# Nanobody design against an Actinomadura sigma factor

The target was a sigma-70 family RNA polymerase sigma factor from Actinomadura, possibly just one domain of it.

Target sequence: MRQDFLDFVDAEYALVVRFVMYTGASLADARDAAQHMALQGWRKVLDGVWDQVTNPPAWARTVALNHHRAQHRNDPGFPLGTSIDPPEPGPDHAELTGQARDLVTLLRSLDADCRSVFAFDLDGFSSADIAAALNITRRKVLDLRAKARRQLKRHPCITDITGRERRTTSG

Starting nanobody, numbered sequentially along the chain: QVQLQESGGGLVQAGGSLRLSCVASGRSISPNMMVWFRQAPGKERKFVAAILGKHTDYAESVKGRFTISRDNAKNTVHLQMNSLKPEDTAVYYCHSLDFGEPEEYWGKGTQVTVSS

Predicted structure:
């Protein structure tokens, strides 16, 4: 159980940070949300209940997203991307790729609900998984997905990236 | 390759305070989860407090009395222990988790003894 959690975080932590940025957070806020998620998962290990998490990749994204939304619930004008922290010293592996930076910028044009659905799509989650994670209907997921695709037709590079990265669940 | 050294333990009367420190060497602990555990004689190690980034968590038995904090510039974690009780008597261990590495790091421990 402890090692399963550690292996999970090793595989997923950076992807959760990226996911939260896709939903509109700064890098600093996305790291904060991922740290919150990691500590909550660790507490489940200490309480002996980590194995009760049936879909850890979806759980982690939901916990991080909910934390971020709670921190910014009363800040409707929070600027995206303009408050990105300076890069940490050392290798550039901690920075987003040029395509990922372009994608973050592009997604800022979407409604928040569309961004959340699209962020899950980019990480390969099915419509059923997305519906469960966001506590909305599968029909609503499909509607938001269609809305996001209509807005993104003006950005051909996003279609190319989406086509390469779509998978069922993060596996 | 992180080495952890605790300090600040000792004998204190009930109701008193102590401040434990854990100094890390080798690598920065800034990205790590840092945890305090304690072990009373003849008992298993028990969780006390954890910090990751700015997020903290505490065992119920120490909430409101203990505060975990970190000083990344000094590569150090602290445990401020107030309103100490005889039940807090234990060896206190500092523990470091880097989620990107398979190894875990433990300090040697520091004795805290609370007299009635």
């Amino acid at each position: 159980m402890r090692q399963d959690f550690l292996d999970f975080v090793d595989a997923e932590y950076a992807l959760v940070v990226r996911f939260v940025m896709y939903t509109g957070a700064s890098l600093a806020d996305a790291r904060d949300a991922a740290q919150h998620m990691a500590l909550q998962g660790w507490r489940k290990v200490l309480d002996g209940v980590w194995d009760q998490v049936t879909n850890p990749p979806a759980w982690a994204r939901t916990v991080a997203l909910n934390h971020h939304r709670a921190q910014h619930r009363n800040d409707p004008g929070f600027p995206l991307g303009t408050s990105i922290d300076p890069p940490e010293p050392g290798p550039d592996h901690a920075e987003l790729t040029g395509q990922a930076r372009d994608l973050v910028t592009l997604l800022r044009s979407l409604d928040a609900d569309c961004r959340s659905v699209f962020a899950f799509d980019l990480d390969g989650f099915s419509s059923a998984d997305i519906a469960a994670a966001l506590n909305i209907t599968r029909r609503k997921v499909l509607d938001l997905r269609a809305k996001a695709r209509r807005q993104l037709k003006r950005h051909p590079c996003i279609t190319d990236i989406t086509g390469r990265e779509r998978r069922t669940t993060s596996g | 390759q992180v080495q952890l050294q605790e300090s600040g333990g000792g004998l204190v009367q009930a109701g008193g305070s102590l401040r434990l420190s854990c100094v890390a060497s080798g690598r920065s602990i800034s990205p790590n989860m840092m945890v305090w555990f304690r072990q009373a004689p003849g008992k298993e190690r028990k969780f006390v407090a954890a910090i990751l980034g700015k997020h903290t968590d505490y065992a119920e038995s120490v909430k409101g009395r203990f505060t975990i904090s970190r000083d990344n510039a000094k590569n150090t974690v602290h445990l401020q222990m107030n309103s100490l009780k005889p039940e807090d008597t234990a060896v206190y261990y500092c523990h470091s988790l880097d989620f990107g590495e398979p190894e875990e790091y433990w300090g040697k421990g520091t004795q805290v003894t609370v007299s009635s």

Every structure, and every gain, loss or tie in binding, was computed rather than measured.

## 1. Gly53Thr + His55Lys + Glu104Asp

With Gly53Thr + His55Lys + Glu104Asp applied, predicted binding was greatly reduced. The candidate could not be placed reliably on the target. In the incumbent, CDR2's His55 hydrogen-bonded to target Asp32, and CDR3's Glu104 formed a salt bridge with target Arg2. Either may have been disrupted, or threonine may have crowded position 53, beside target Gln35.

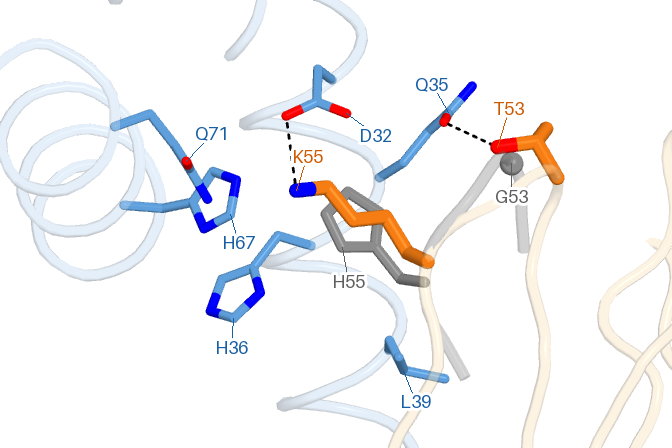
His55Lys and Gly53Thr near target Asp32, Gln35 and His36, with old side chains gray, new ones orange and target residues blue. Only one of the repeated predictions is pictured each time, with dashes for its possible hydrogen bonds; the discussion ignores those that don't recur across predictions.

## 2. Thr56Ser + Phe99Ala

Thr56Ser + Phe99Ala was predicted to bind more loosely than the incumbent. CDR3's Phe99 had rested against target Phe5, Leu6 and Val9, whereas alanine reached only Leu6, probably leaving this hydrophobic patch underfilled. Binder position 56 only grazed target Leu39 with either side chain.

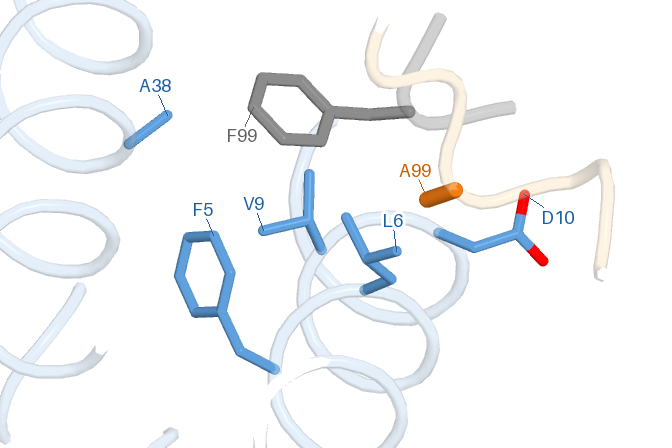
Phe99Ala beside target Phe5, Leu6 and Val9.

## 3. Leu52Lys + Asp57Trp + Gly100His

With Leu52Lys + Asp57Trp + Gly100His, the binder may well have bound far less avidly, according to the prediction. No dependable complex emerged. Tryptophan removed the charge that had paired binder Asp57 with target Arg43, while lysine put a charge where Leu52 had leaned on target Gln35. Either could have been costly.

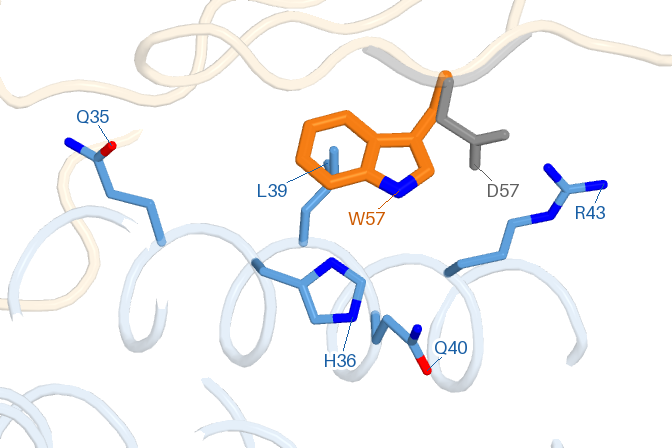
Asp57Trp laid onto the incumbent's pose, near target Leu39 and Arg43.

## 4. Thr56Ser + Phe99Leu

With Thr56Ser + Phe99Leu, predicted binding stayed about where it was, and the incumbent was kept. Leucine retained only target Val9 from Phe99's patch, and contacts shifted elsewhere. This candidate differed from candidate 2 only at position 99, so leucine outperformed alanine there, plausibly by supplying more hydrophobic bulk.

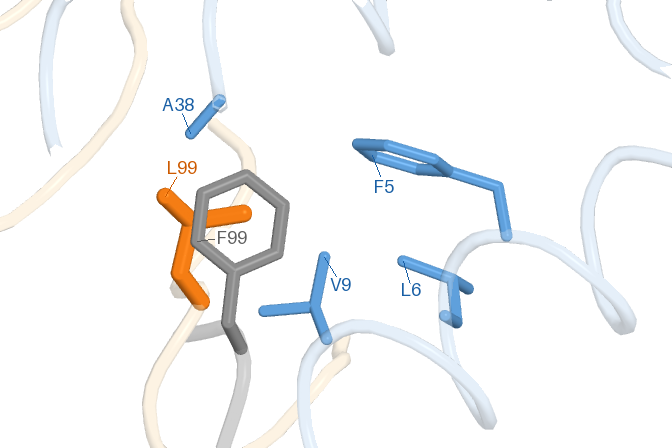
Phe99Leu beside target Phe5, Leu6 and Val9.

## 5. Met33Ile + Thr56Ile + Gly100Glu

With Met33Ile + Thr56Ile + Gly100Glu applied, modelled binding was reduced. In CDR1, Ile33 added target Leu39 to methionine's contact with Trp42, but binder Phe99 lost target Leu6 and binder His95 lost its hydrogen bond to target Arg2. Glu100 sat near target Asp10, so charge repulsion may have contributed.

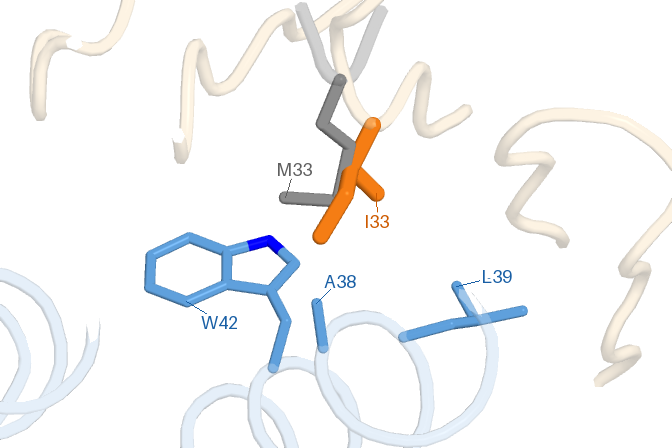
Met33Ile beside target Leu39 and Trp42.

## 6. Leu52Ile + Gly53Asn + Tyr58Gln

Leu52Ile + Gly53Asn + Tyr58Gln was computed to be far looser than the incumbent. Its position on the target was uncertain. Binder Leu52 and Gly53 had lain beside target Gln35, where branching or added bulk might have distorted CDR2. Tyr58 had bonded to target Arg43 through its backbone, which glutamine could in principle also do.

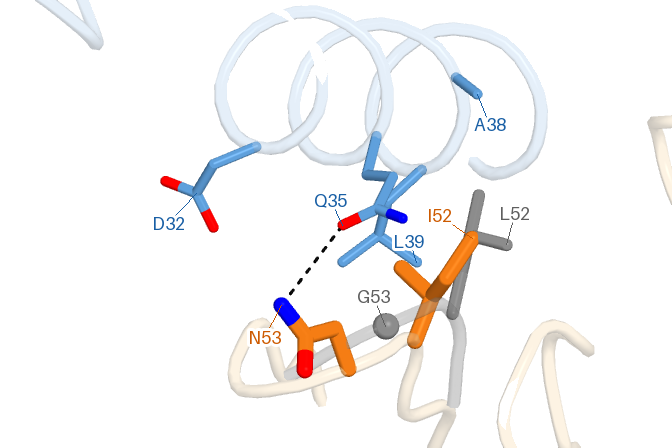
Leu52Ile and Gly53Asn near target Asp32, Gln35 and Leu39.

## 7. Gly53Gln + Phe99Val + Glu104Lys

With Gly53Gln + Phe99Val + Glu104Lys, the binder was expected to bind much less avidly. Again no trustworthy pose was found. Lysine reversed the charge facing target Arg2, valine offered less bulk to the patch around target Val9, and Gly53 gained a side chain. Their effects could not be separated.

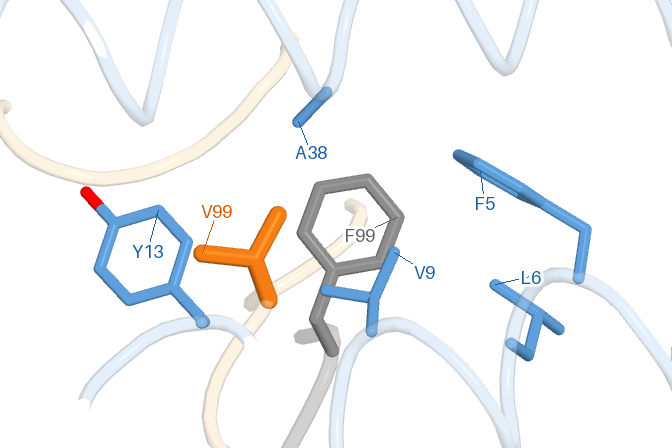
Phe99Val near target Phe5, Leu6 and Val9.

## 8. Lys54Arg + His55Asn

With Lys54Arg + His55Asn, predicted binding went up, and this candidate became the incumbent. Arg54 preserved lysine's salt bridge to target Asp32. Asn55 kept histidine's hydrogen bonds to that residue's side chain and backbone, and still touched target His36, though no longer Gln35. Framework Phe47 gained target Arg43. A compact amide and a guanidinium may have fitted Asp32 better, although the largely unchanged contacts did not explain the gain.

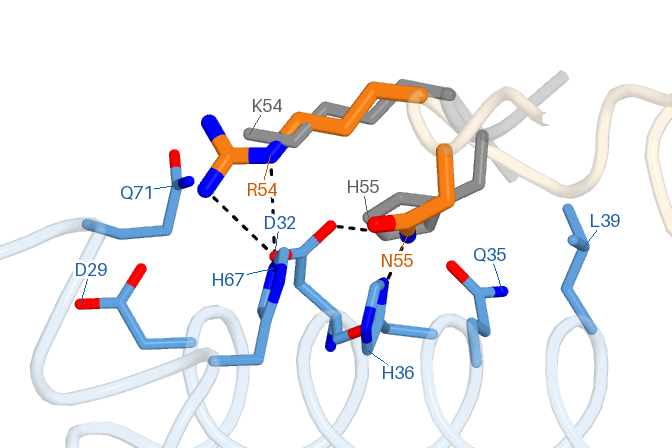
His55Asn and Lys54Arg around target Asp32, Gln35 and His36.

## 9. Tyr58Leu + Phe99Lys

With Tyr58Leu + Phe99Lys applied, predicted binding was sharply reduced. Leu58 maintained the backbone hydrogen bond to target Arg43. Lys99 kept target Val9 but gave up Phe5, Leu6 and Ala38. A charge probably suited that nonpolar surface poorly, though losing the binder's Tyr58 ring may also have mattered.

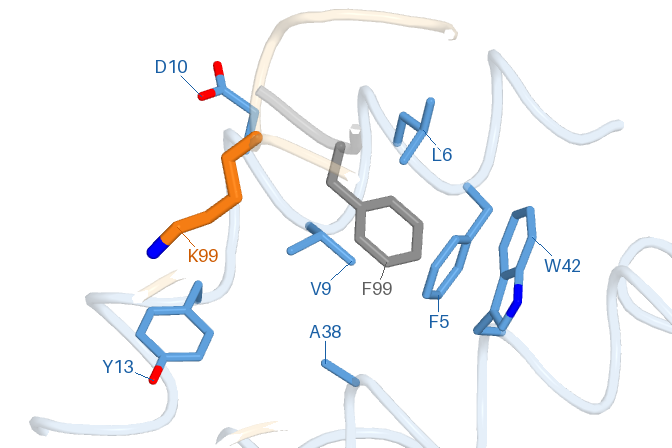
Phe99Lys near target Phe5, Leu6, Val9 and Ala38.

## 10. Pro31Gly + Met33Ile + Glu103Ala

Pro31Gly + Met33Ile + Glu103Ala was predicted to be tighter than the incumbent and replaced it. Ile33 touched target Leu39 and Trp42, as Met33 did in the incumbent, while binder positions 31 and 103 made no lasting contact before or after. Binder Val35 gained target Leu46, and Glu104 settled against target Arg2 and Trp42, although Tyr58's backbone bond disappeared. The benefit may have been indirect, and no single mutation could be credited.

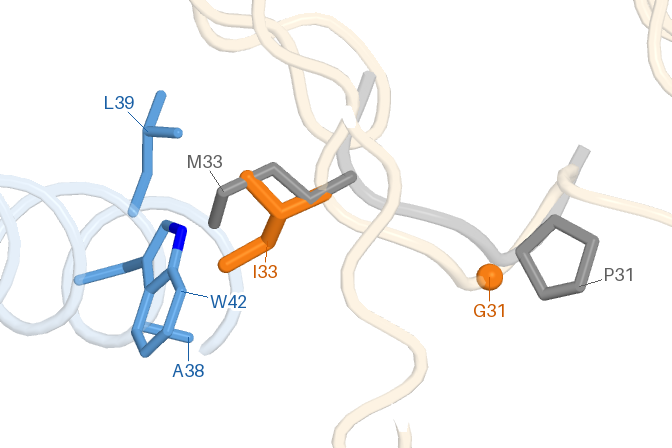
Met33Ile and Pro31Gly, shown with target Ala38, Leu39 and Trp42.

## 11. Asn55Tyr + Leu97Ile

With Asn55Tyr + Leu97Ile, the modelled binder bound far less avidly. Tyr55 reached more of the target, including a hydrogen bond to His67, but lost asparagine's bond to the Asp32 backbone. In CDR3, Ile97 held target Trp42 but let go of Leu6. The added contacts apparently did not compensate for these losses.

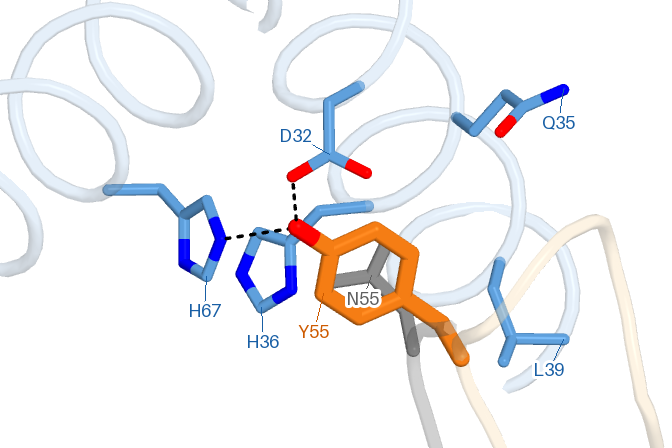
Asn55Tyr among target Asp32, Gln35, His36 and His67.

## 12. Gly53Ile + Tyr58His + Ala59Gly

With Gly53Ile + Tyr58His + Ala59Gly, computed binding went down steeply. Ile53 gained packing and a backbone hydrogen bond with target Gln35. However, binder positions 58 and 59 lost their faint contact with target Arg43, and Phe47 came off target Leu46. Added bulk at 53 may have displaced the binder, or the other mutations may have loosened CDR2.

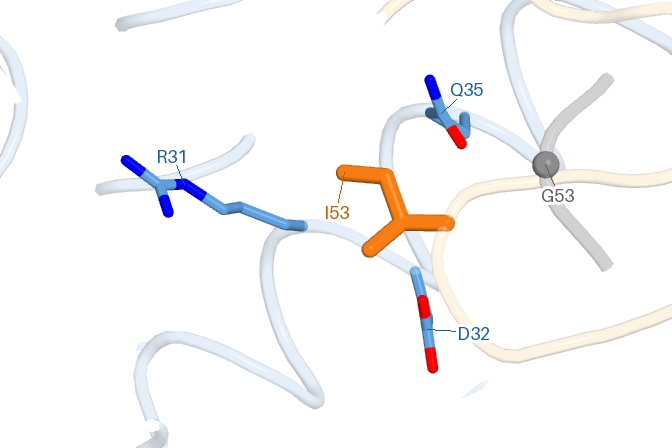
Gly53Ile near target Arg31, Asp32 and Gln35.

## 13. Ile33Met + Pro102Ser

With Ile33Met + Pro102Ser applied, predicted binding was reduced. Methionine still touched target Leu39 and Trp42, but the contacts of binder Val35 with target Leu46 and binder Glu104 with Trp42 vanished. Ser102 merely brushed target Leu6, where proline had sat firmly. Both Ile33 and Pro102 may have helped seat the binder.

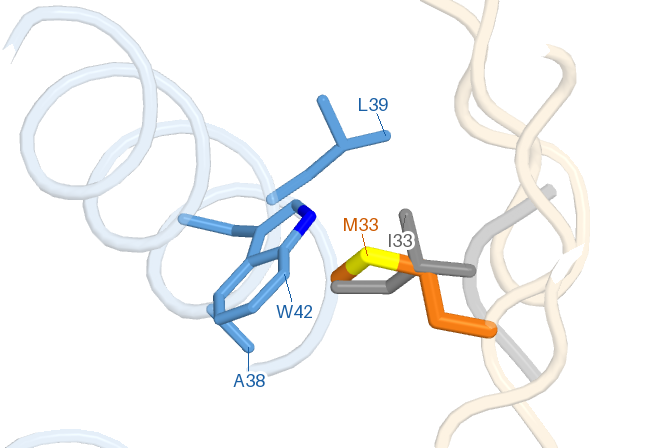
Ile33Met beside target Leu39 and Trp42.

## 14. Val35Ile + Gly53Phe + Asp57Tyr

Val35Ile + Gly53Phe + Asp57Tyr was predicted to be much looser than the incumbent. No convincing binding mode remained. As in candidate 3, an aromatic ring replaced the acid paired with target Arg43. Enlarging Gly53 beside target Gln35, or Val35 against target Leu46, could also have caused crowding.

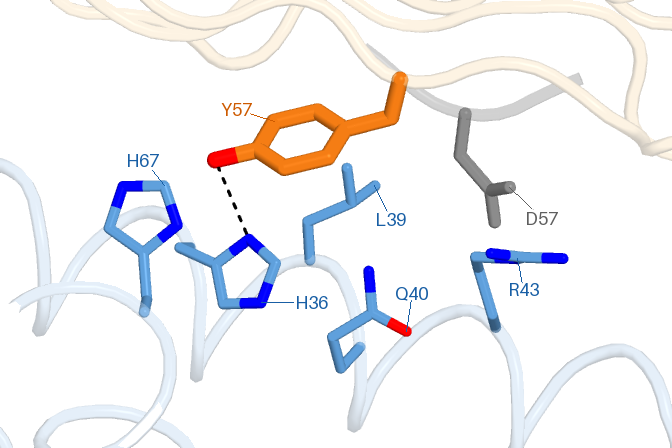
Asp57Tyr near target Leu39, Gln40 and Arg43.

## 15. Leu52Phe + Pro102Val

With Leu52Phe + Pro102Val, the binder was expected to bind less avidly. Phe52 added target Ala38 to leucine's contacts with Gln35 and Leu39, and Val102 kept target Leu6. These contacts did not account for the decline, though losing proline's rigidity in CDR3 would fit both this candidate and candidate 13.

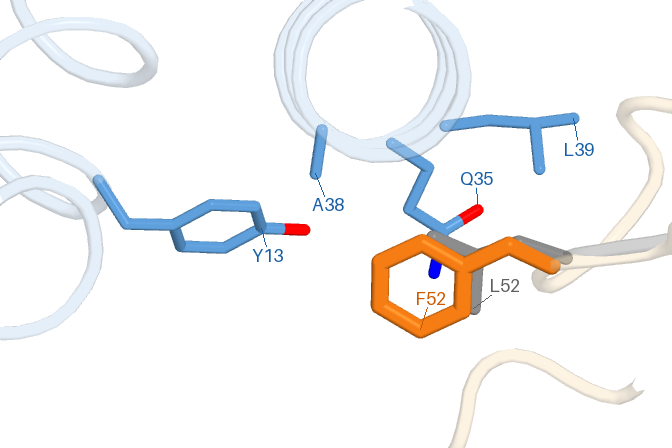
Leu52Phe beside target Gln35, Ala38 and Leu39.

## 16. Asn55Leu + Phe99Tyr

With Asn55Leu + Phe99Tyr, predicted binding fell a long way. Leu55 rested on target Gln35 and His36 but lost asparagine's hydrogen bonds to Asp32, and binder Arg54 stopped packing against that aspartate. Tyr99 matched phenylalanine's contacts with target Val9, Tyr13 and Ala38. The missing hydrogen bonds seemed the likelier cause, although the new hydroxyl could not be cleared.

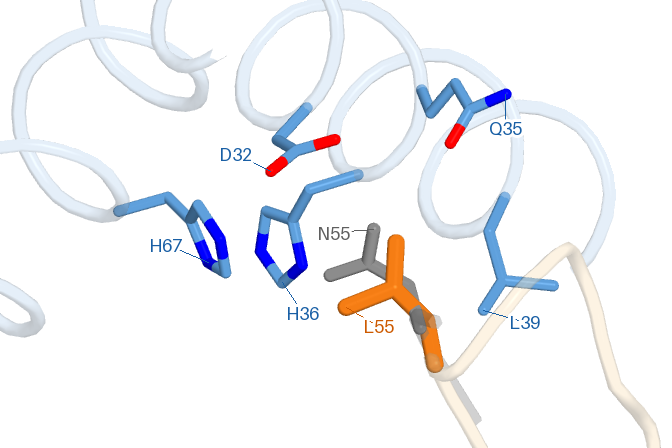
Asn55Leu near target Asp32, Gln35 and His36.

## 17. Tyr58Ile + Leu97Tyr

With Tyr58Ile + Leu97Tyr applied, modelled binding was greatly reduced. Tyr97 still touched target Leu6 and Trp42, and position 58 still only skimmed target Arg43. Nearby, binder Pro102 lost Leu6 and Glu104 lost Trp42, suggesting that the larger ring pushed its CDR3 neighbours aside. Replacing Tyr58 may also have disturbed the binder's own structure.

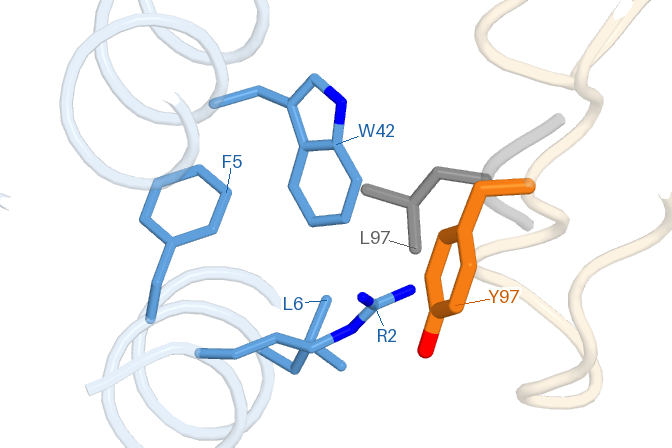
Leu97Tyr beside target Leu6 and Trp42.

## 18. Ala50Phe + Thr56Asp + Tyr58Phe

Ala50Phe + Thr56Asp + Tyr58Phe was computed to be far looser than the incumbent. The complex could not be modelled with confidence. Binder Ala50 and Thr56 had lain at the fringe of target Leu39, where a large ring might have clashed and an acid would have been a poor chemical match. Tyr58, beside target Arg43, lost only its hydroxyl.

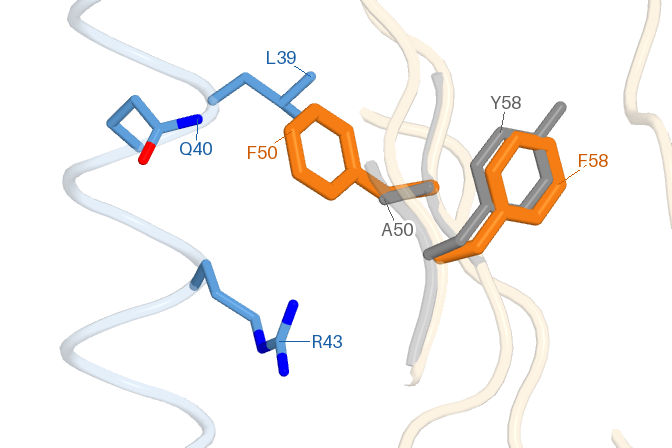
Ala50Phe and Tyr58Phe laid onto the incumbent's pose, near target Leu39, Gln40 and Arg43.

## What the predictions favored

Candidate 10 was the best overall, carrying Pro31Gly + Met33Ile + Lys54Arg + His55Asn + Glu103Ala. It had a confidently modelled interface and was predicted to bind far better than the starting nanobody.

Final sequence: QVQLQESGGGLVQAGGSLRLSCVASGRSISGNIMVWFRQAPGKERKFVAAILGRNTDYAESVKGRFTISRDNAKNTVHLQMNSLKPEDTAVYYCHSLDFGEPAEYWGKGTQVTVSS

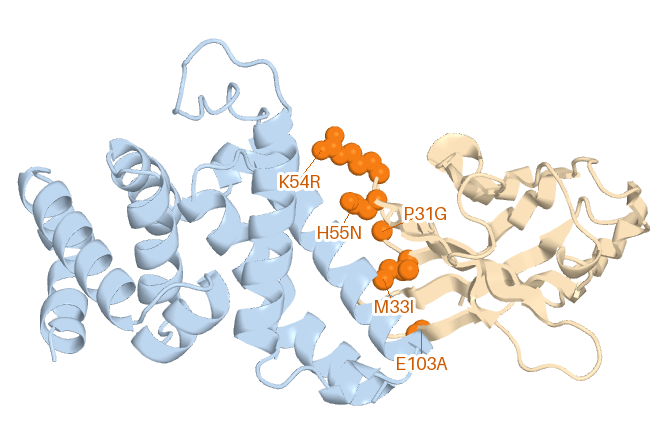
The final complex, with the target pale blue, the binder pale orange and side chains that differ from the start as orange spheres.

The predictions favored hydrophobic side chains fitted to the target's helices. Binder Ile33 and Leu97 covered target Trp42, Leu97 and Pro102 met Leu6, and Leu52 lay on Gln35 and Leu39. Binder Val35, Phe37 and Phe47 gathered around target Leu46. Position 99, facing target Val9, Tyr13 and Ala38, appeared to need a sizeable nonpolar residue, with leucine roughly matching phenylalanine when tried.

They also favored specific polar partners: Arg54 and a compact hydrogen-bonding Asn55 for target Asp32, Asp57 for target Arg43, and Glu104 for target Arg2.

Candidates fared worse when they removed those partners, put a small or charged residue at 99, or replaced Leu52, Leu97 or Pro102. Every candidate that changed Gly53 or Tyr58 fared far worse, despite how little either finally touched the target. Because mutations always came in groups, these patterns were cautions rather than isolated effects. Extra contacts from larger side chains were no guarantee of better predicted binding.